User: The target is ADP-ribosylation/crystallin J1 from the Terrabacteria group.

Target sequence: MRLFRPVGQAELDLIAKADYREFPPRLPEQPIFYPVLNEKYAREIAEKWNKKSADSGYAGYVTSFEIDDAYISQFDVQTVGAAYHKEFWIPAEVLAEFNRHIIGKIEVI

Starting nanobody, numbered sequentially along the chain: QVQLQESGGGLVQAGGSLRLSCAVSGIDISYANMYWYRQAPGKQRELVAIIMANGQLYYADSAKGRFTISRDNTKNTVYLQMDNLKPEDTAVYYCNAELHPQRYWGQGTQVTVSS

The two are predicted to dock like this:
């Protein structure tokens, strides 16, 4: 399954430092990792939220990655607002395992 | 406008109990992931508990077995039941609501546990 994640500058730098193979650990105050199911939603967050946020370094990028279907099937799809606002809610405590099920590299699109 | 108001803090003896409330206006918490955090003087704010909109629960190790997060969507309110309180639980407790990517904070309520 192909997923997307809008990221700020600091998170992108850490992804690059990990050779585009994993997302960084969550900050203690942000214990949920939110990969999204479509590019339109990810671009909306990057443009409307990340680029306007000091915490994101006033920058927004869209990443795309493939995840193992069998692994991701244990999580429910959540819809938040519009019908295309589909995402997963991944606890920070399982993000290391989530990263191990990413197939190939994380791409910046 | 979104507002979160914590209440129920106060002074309690070690071994006692308190129930914190977080009344929310401006959003429907049935779609939100709800959090309790705490911050002791001179320390970083730390996660205490989460109740996700889908009903999943998460507790920090320091809270497991003693604290219970719950919600009442009809009152748009989240609770933290704190039992067997210890002096180490002394902190300002904060409610947080998340409608990804938006996050909203309350002003906090003081909990003081005396030995």

Model: The structures are computed rather than measured, so every effect on binding is a prediction.

User: Are I50V and N54D together expected to increase the binder's affinity for the target?

Model: No, a decrease is expected. In CDR2, I50 rests against the target's P31, which the shorter valine hardly reaches. D54 keeps asparagine's contact with target W89 but puts a negative charge beside that ring. The binder's R103 also loses its hydrogen bond to the backbone of target E29. Either mutation could be responsible, and the starting design remains the template, the design on which the next mutant is built.

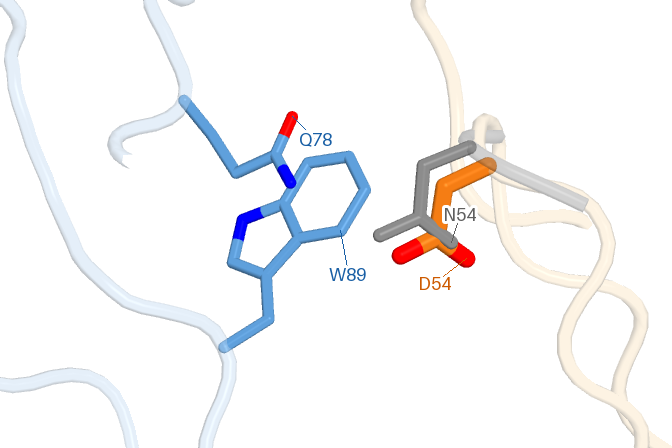
N54D is shown near target Q78 and W89, with the old side chain gray, the new one orange and the target's residues blue. Each close-up shows one of several predicted models, with close polar atoms joined by dashes; some don't hold up in repeat predictions, and the text doesn't count them.

User: Explain what Y58F with H100V does to binding.

Model: The pair is predicted to impair binding. In the template, Y58 in CDR2 touches target P91, while H100 in CDR3 lies against target Y34 and E87 and hydrogen-bonds to the latter. The mutant cannot be placed reliably on the target, so its contacts are unknown. A valine side chain cannot form that bond, which may matter, but its effect is not separated from that of Y58F.

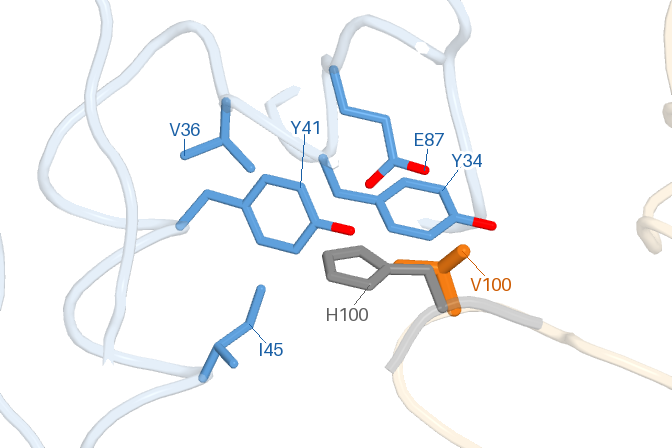
H100V is overlaid on the template's pose, among target Y34, V36, Y41, I45 and E87.

User: Is Y58P with Y59K something I'd regret ordering, binding-wise?

Model: No, predicted binding improves greatly. In CDR2, P58 gives up tyrosine's contact with target P91 and only grazes target E93. Position 59, previously without a stable partner, now hydrogen-bonds to E93 through its backbone, so the gain cannot simply be assigned to lysine's charge.

The binder's N33 and I50 gain contacts with target I32, and its H100 backbone bonds to target Y41, although its R103 loses the bond to target E29. The pair may help the whole binder seat better. This mutant becomes the template.

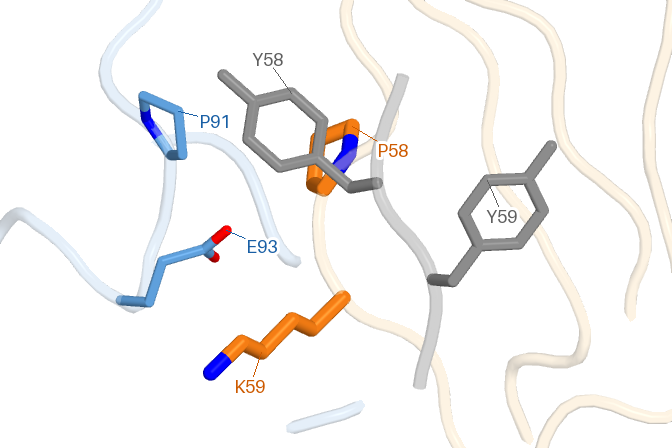
Y58P and Y59K are shown with target P91 and E93.

User: What does P58L do to the binder's affinity?

Model: It lowers the predicted affinity. Leucine reaches target I32 and P91, whereas proline only brushes E93. However, the binder loses the contact of I50 with target I32 and the hydrogen bonds from H100 to target Y41 and from Q102 to target W49, while its P101 backbone gains a bond to W49. Proline's value may lie in shaping the backbone more than in touching the target, and it stays.

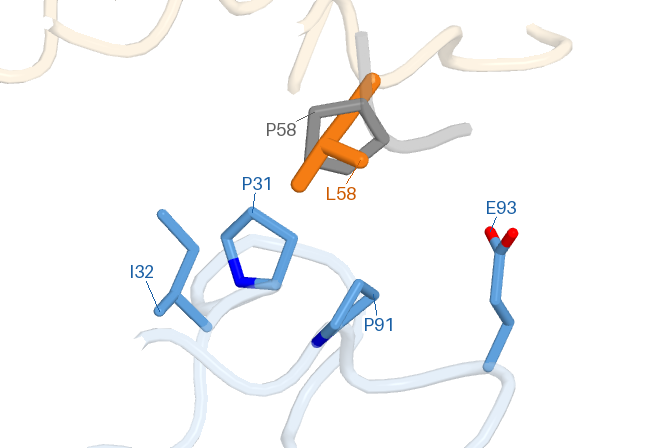
P58L is shown with target P31, I32, P91 and E93.

User: Any binding penalty from N33S?

Model: Yes, a penalty is predicted. N33 in CDR1 hydrogen-bonds to target Y34 and sits against I32 and W89. Serine makes only glancing contact with I32 and Y34. It is still polar, but seems too short to supply both the bond and the packing.

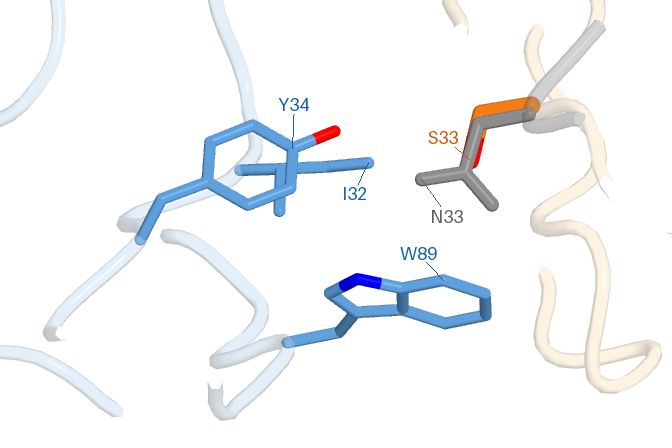
N33S is shown with target I32, Y34 and W89.

User: Is L99P expected to increase affinity?

Model: No, a decrease is expected. L99 in CDR3 makes a hydrophobic contact with target V80, while proline finds no lasting partner. The binder's I50, H100 and Q102 also lose interactions with target I32, Y41 and W49, respectively. Its P58 now touches target P91 and its R103 bonds to target E29 again, apparently without compensating. Proline may both remove useful packing and distort the loop.

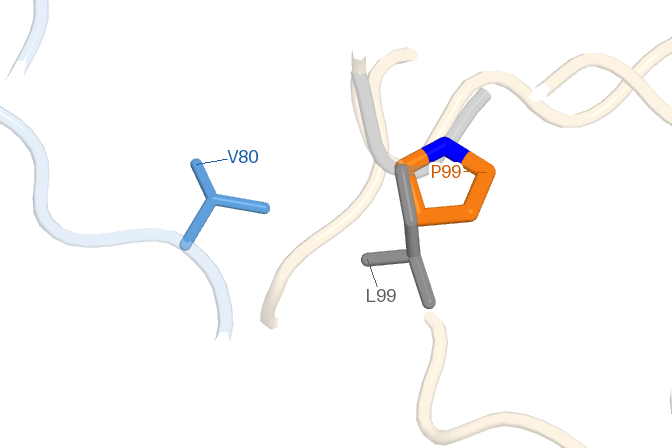
L99P is shown beside target V80.

User: Explain what M52F with P58Y does to binding.

Model: Together they severely impair modelled binding. In the template's CDR2, M52 lies against target I32 and W89, and P58 skims target E93. The mutant has no dependable bound arrangement to compare. A rigid phenyl ring may fit poorly where flexible methionine sits, or losing proline may be costly, but the two cannot be told apart here.

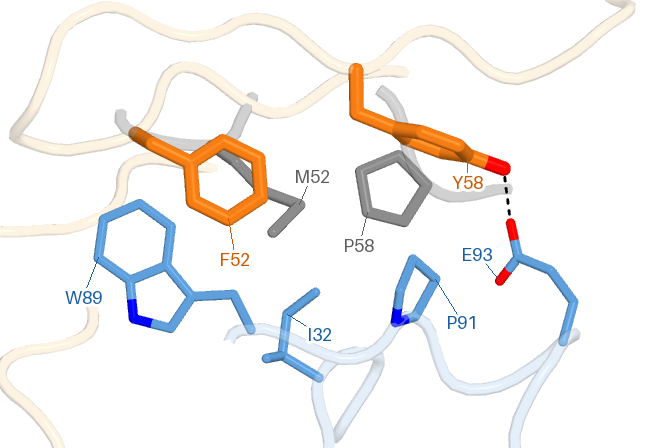
M52F and P58Y are shown with target I32, W89, P91 and E93.

User: Would I regret ordering A53S, as far as binding goes?

Model: Probably, since predicted binding gets much worse. The methyl group of A53 in CDR2 rests on target W89, which serine scarcely touches, and the binder's N33 loses contact with target I32. A hydroxyl is costly to bury without a partner, so this spot may prefer a small nonpolar group. The modest contact changes do not fully explain so large a drop.

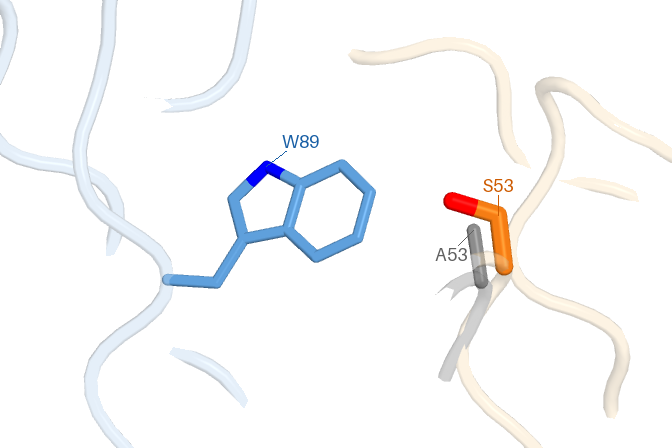
A53S is shown beside target W89.

User: What does Y35H do to affinity?

Model: It lowers the computed affinity. Both rings at this CDR1 position lie against target P31, so the local contact does not explain the result. Farther away, the binder's H100 and Q102 lose hydrogen bonds to target Y41 and W49, while its R103 regains one to target E29. The smaller ring may alter how the binder sits.

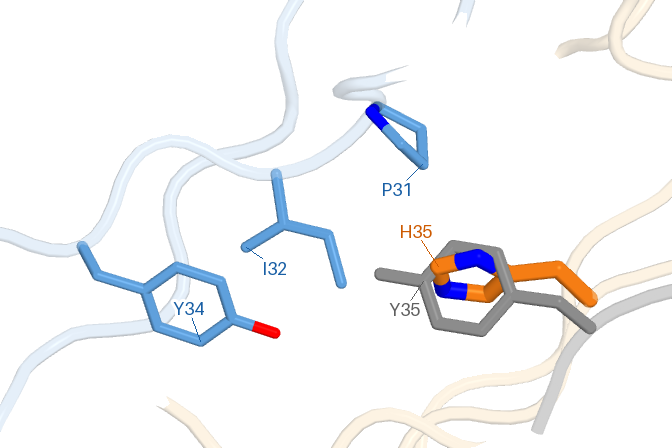
Y35H is shown with target P31, I32 and Y34.

User: Any binding penalty from M52I?

Model: Yes, the models give a penalty. Methionine spans target I32 and W89, but isoleucine keeps only W89, and the binder's Q102 loses its hydrogen bond to target W49. Both side chains are hydrophobic, which suggests that methionine's reach and flexibility matter here.

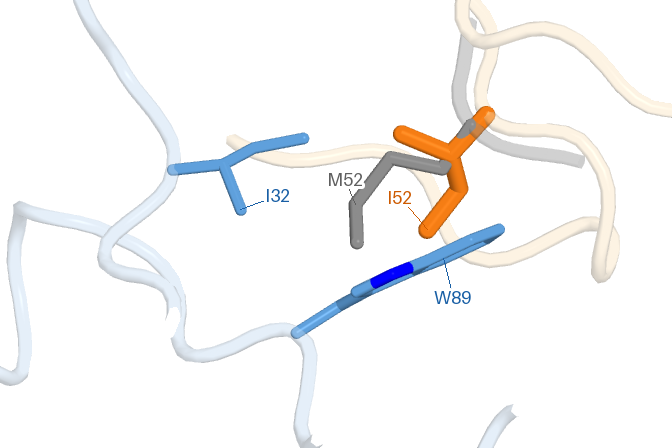
M52I is shown with target I32 and W89.

User: Is H100D expected to increase affinity?

Model: No, a large decrease is expected. H100 contacts target Y34 and E87, hydrogen-bonding to E87 and, through its backbone, to target Y41. No trustworthy placement emerges for the mutant. A plausible reason is that aspartate removes the ring and brings a negative charge close to the acidic E87.

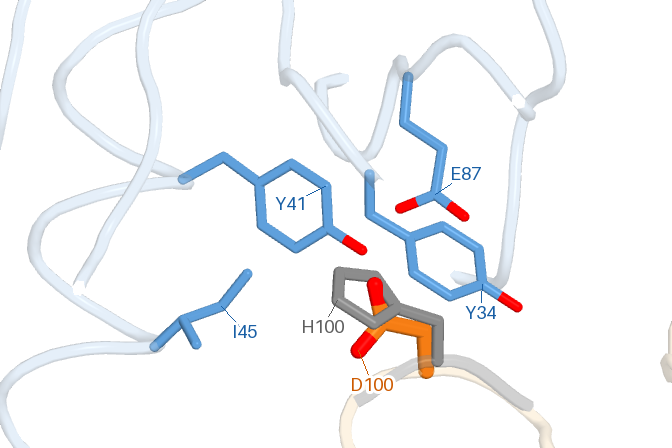
H100D is overlaid on the template's pose, among target Y34, Y41, I45 and E87.

User: Explain what P101Q does to binding.

Model: It is predicted to enhance binding. P101 in CDR3 lies against target I45 and W49. Glutamine keeps I45, reaches target P6 and Y34, and hydrogen-bonds to the Y34 backbone. Its longer, polar side chain probably provides an anchor that proline cannot.

The binder also shifts. Its Y31 gains contacts with target V80 and G81, and its H100 settles against target Y41, while its N33 and I50 leave target I32 and its L47 leaves target P31. This mutant becomes the template, carrying Y58P, Y59K and P101Q.

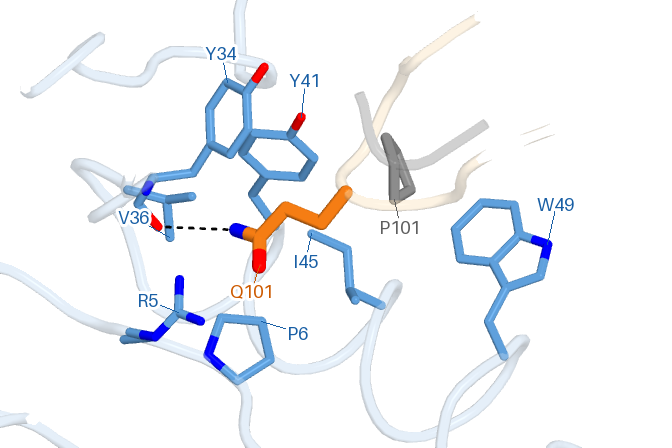
P101Q is shown with target R5, P6, Y34, V36, Y41, I45 and W49.

User: Is M52L with N54Y something I'd regret ordering?

Model: Probably, as binding is expected to weaken. L52 keeps target W89 but loses I32. Y54 retains the W89 contact, adds target Q78 and hydrogen-bonds to the backbone of target T79. Nearby, the binder's L57 picks up I32 while its A53 loses W89. The new contacts may not repay the disturbed CDR2 packing, though neither mutation can be blamed alone.

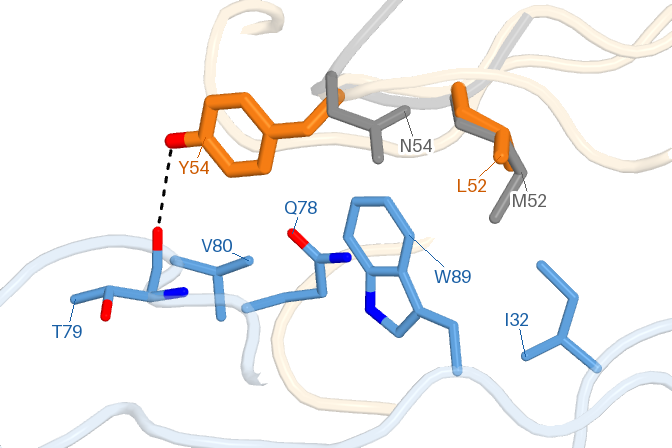
N54Y and M52L are shown with target I32, Q78, T79, V80 and W89.

User: What do N33S and Y35T together do to affinity?

Model: They are predicted to lower it. Here S33 preserves the hydrogen bond to target Y34 but lacks asparagine's contact with W89. T35 has no consistent partner, where tyrosine lies against target P31. Both mutations shrink a CDR1 side chain, so lost packing is a likely cause.

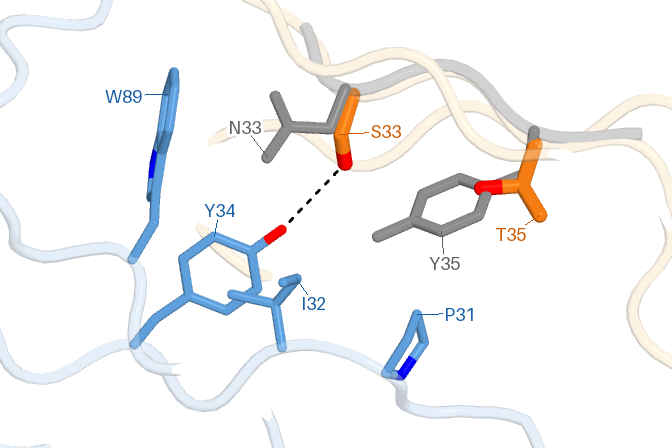
N33S and Y35T are shown with target P31, I32, Y34 and W89.

User: Any binding penalty from R103Y?

Model: Yes, one is expected. R103 in CDR3 hydrogen-bonds to the backbone of target E29, whereas tyrosine merely brushes E29, Q30, I32 and Y34. The binder's Y35 gains a bond to target Y34 and its L47 regains target P31, but its L99 leaves target V80 and its E98 comes close to the similarly charged target E87. The lost bond and that repulsion may outweigh the gains.

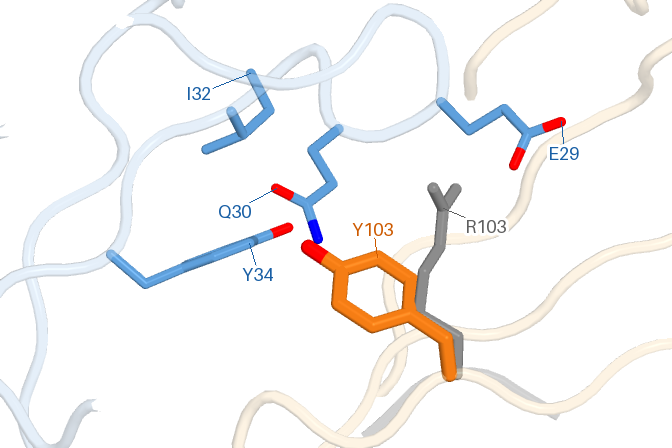
R103Y is shown with target E29, Q30, I32 and Y34.

User: Are N54W and Q102I together expected to increase affinity?

Model: No, a decrease is expected. W54 in CDR2 keeps target W89 and spreads over Q78, T79 and V80, hydrogen-bonding to Q78. I102 in CDR3 keeps target W49 and adds K48 and K52. The binder's L47 and I50 gain contacts too, but its L99, H100 and Q101 lose target V80, W49 and P6, respectively. The added contacts may come at the expense of how CDR3 fits.

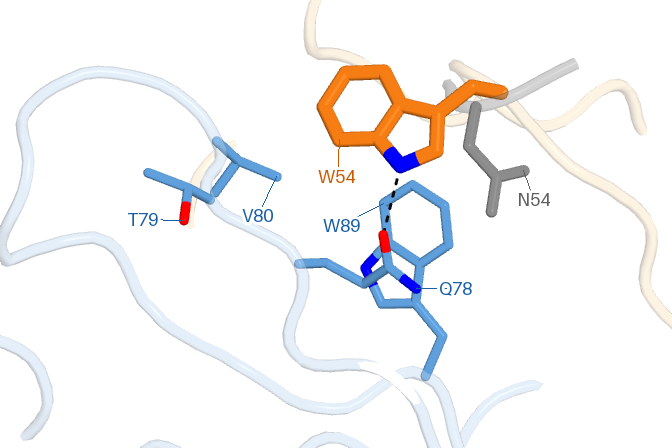
N54W is shown with target Q78, T79, V80 and W89.

User: Explain what N33Y does to binding.

Model: It strongly impairs predicted binding. Tyrosine touches target Y34 and W89, but hydrogen-bonds to W89 in place of asparagine's bond to Y34. The ring may be too bulky to put a polar group where it is needed, although the contacts alone do not account for the size of the loss.

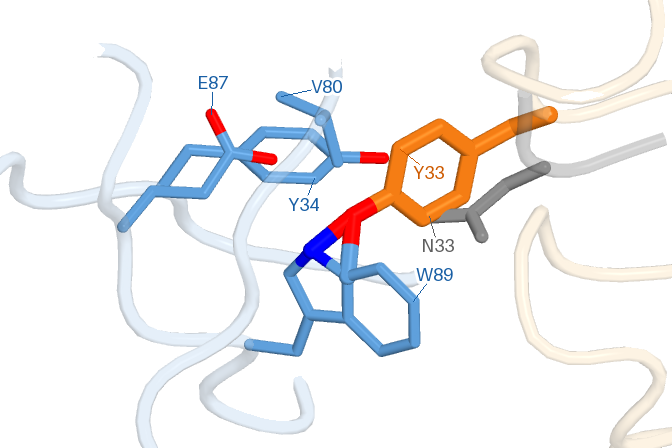
N33Y is shown with target Y34, V80, E87 and W89.

User: Would I regret ordering N33L, binding-wise?

Model: Probably, because modelled binding gets much worse. Leucine is close to asparagine in size and lies against target I32, Y34 and W89, but its side chain cannot hydrogen-bond to Y34. The binder's L47 regains target P31, while its L99, H100 and Q101 lose target V80, W49 and P6. Hydrophobic packing seems a poor substitute for the amide.

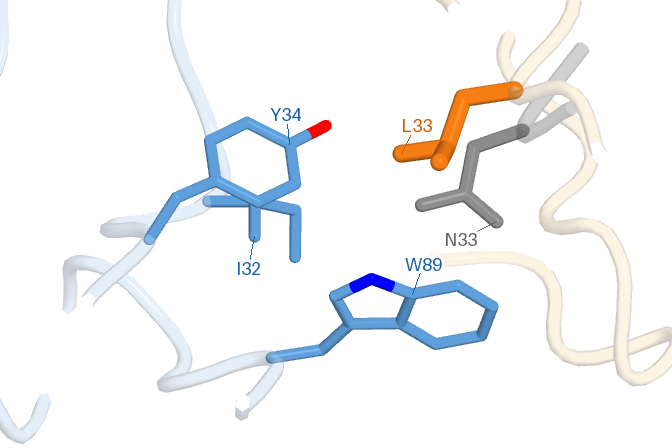
N33L is shown with target I32, Y34 and W89.

User: Which design comes out best overall?

Model: The template with Y58P, Y59K and P101Q does. It is predicted to bind far better than the starting design, and its interface is modelled with confidence.

Final sequence: QVQLQESGGGLVQAGGSLRLSCAVSGIDISYANMYWYRQAPGKQRELVAIIMANGQLPKADSAKGRFTISRDNTKNTVYLQMDNLKPEDTAVYYCNAELHQQRYWGQGTQVTVSS

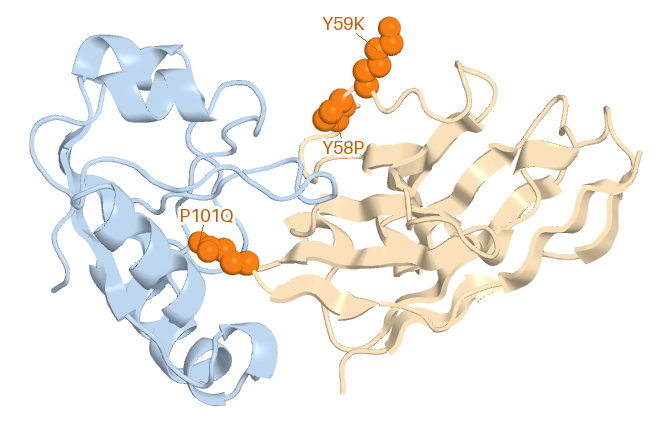
The final complex is shown with the target pale blue, the binder pale orange and the side chains changed by Y58P, Y59K and P101Q as orange spheres.

User: What does this target want from a binder?

Model: The predictions favor well-placed hydrogen bonds around target Y34, supplied by the binder's N33, E98 and Q101. Asparagine at 33 seems to have the length and polarity to bond to Y34 while touching target W89, and glutamine does better than proline at 101. Around W89, they favor a flexible methionine at binder position 52, which also reaches target I32, and a small nonpolar alanine at 53. The binder's N54 stays, though its replacements appear only in double mutants. Its P58 and K59 are favored as a pair, with proline preferred to leucine at 58.

Elsewhere on the binder, the favored design keeps the aromatic Y35 and hydrophobic I50 against target P31, L99 against target V80, and the H100 ring among target Y41, W49 and H85. Target E29 is held through its backbone by the binder's Y37 and R103, and by a salt bridge from framework R45.

The predictions argue against aspartate at binder position 100, proline at 99, serine at 53, isoleucine at 52, histidine at 35, tyrosine at 103, and serine, tyrosine or leucine at 33. They also caution against adding bulk just to gain contacts, since mutants with larger side chains at 54 or 58 can touch more of the target locally yet lose interactions elsewhere.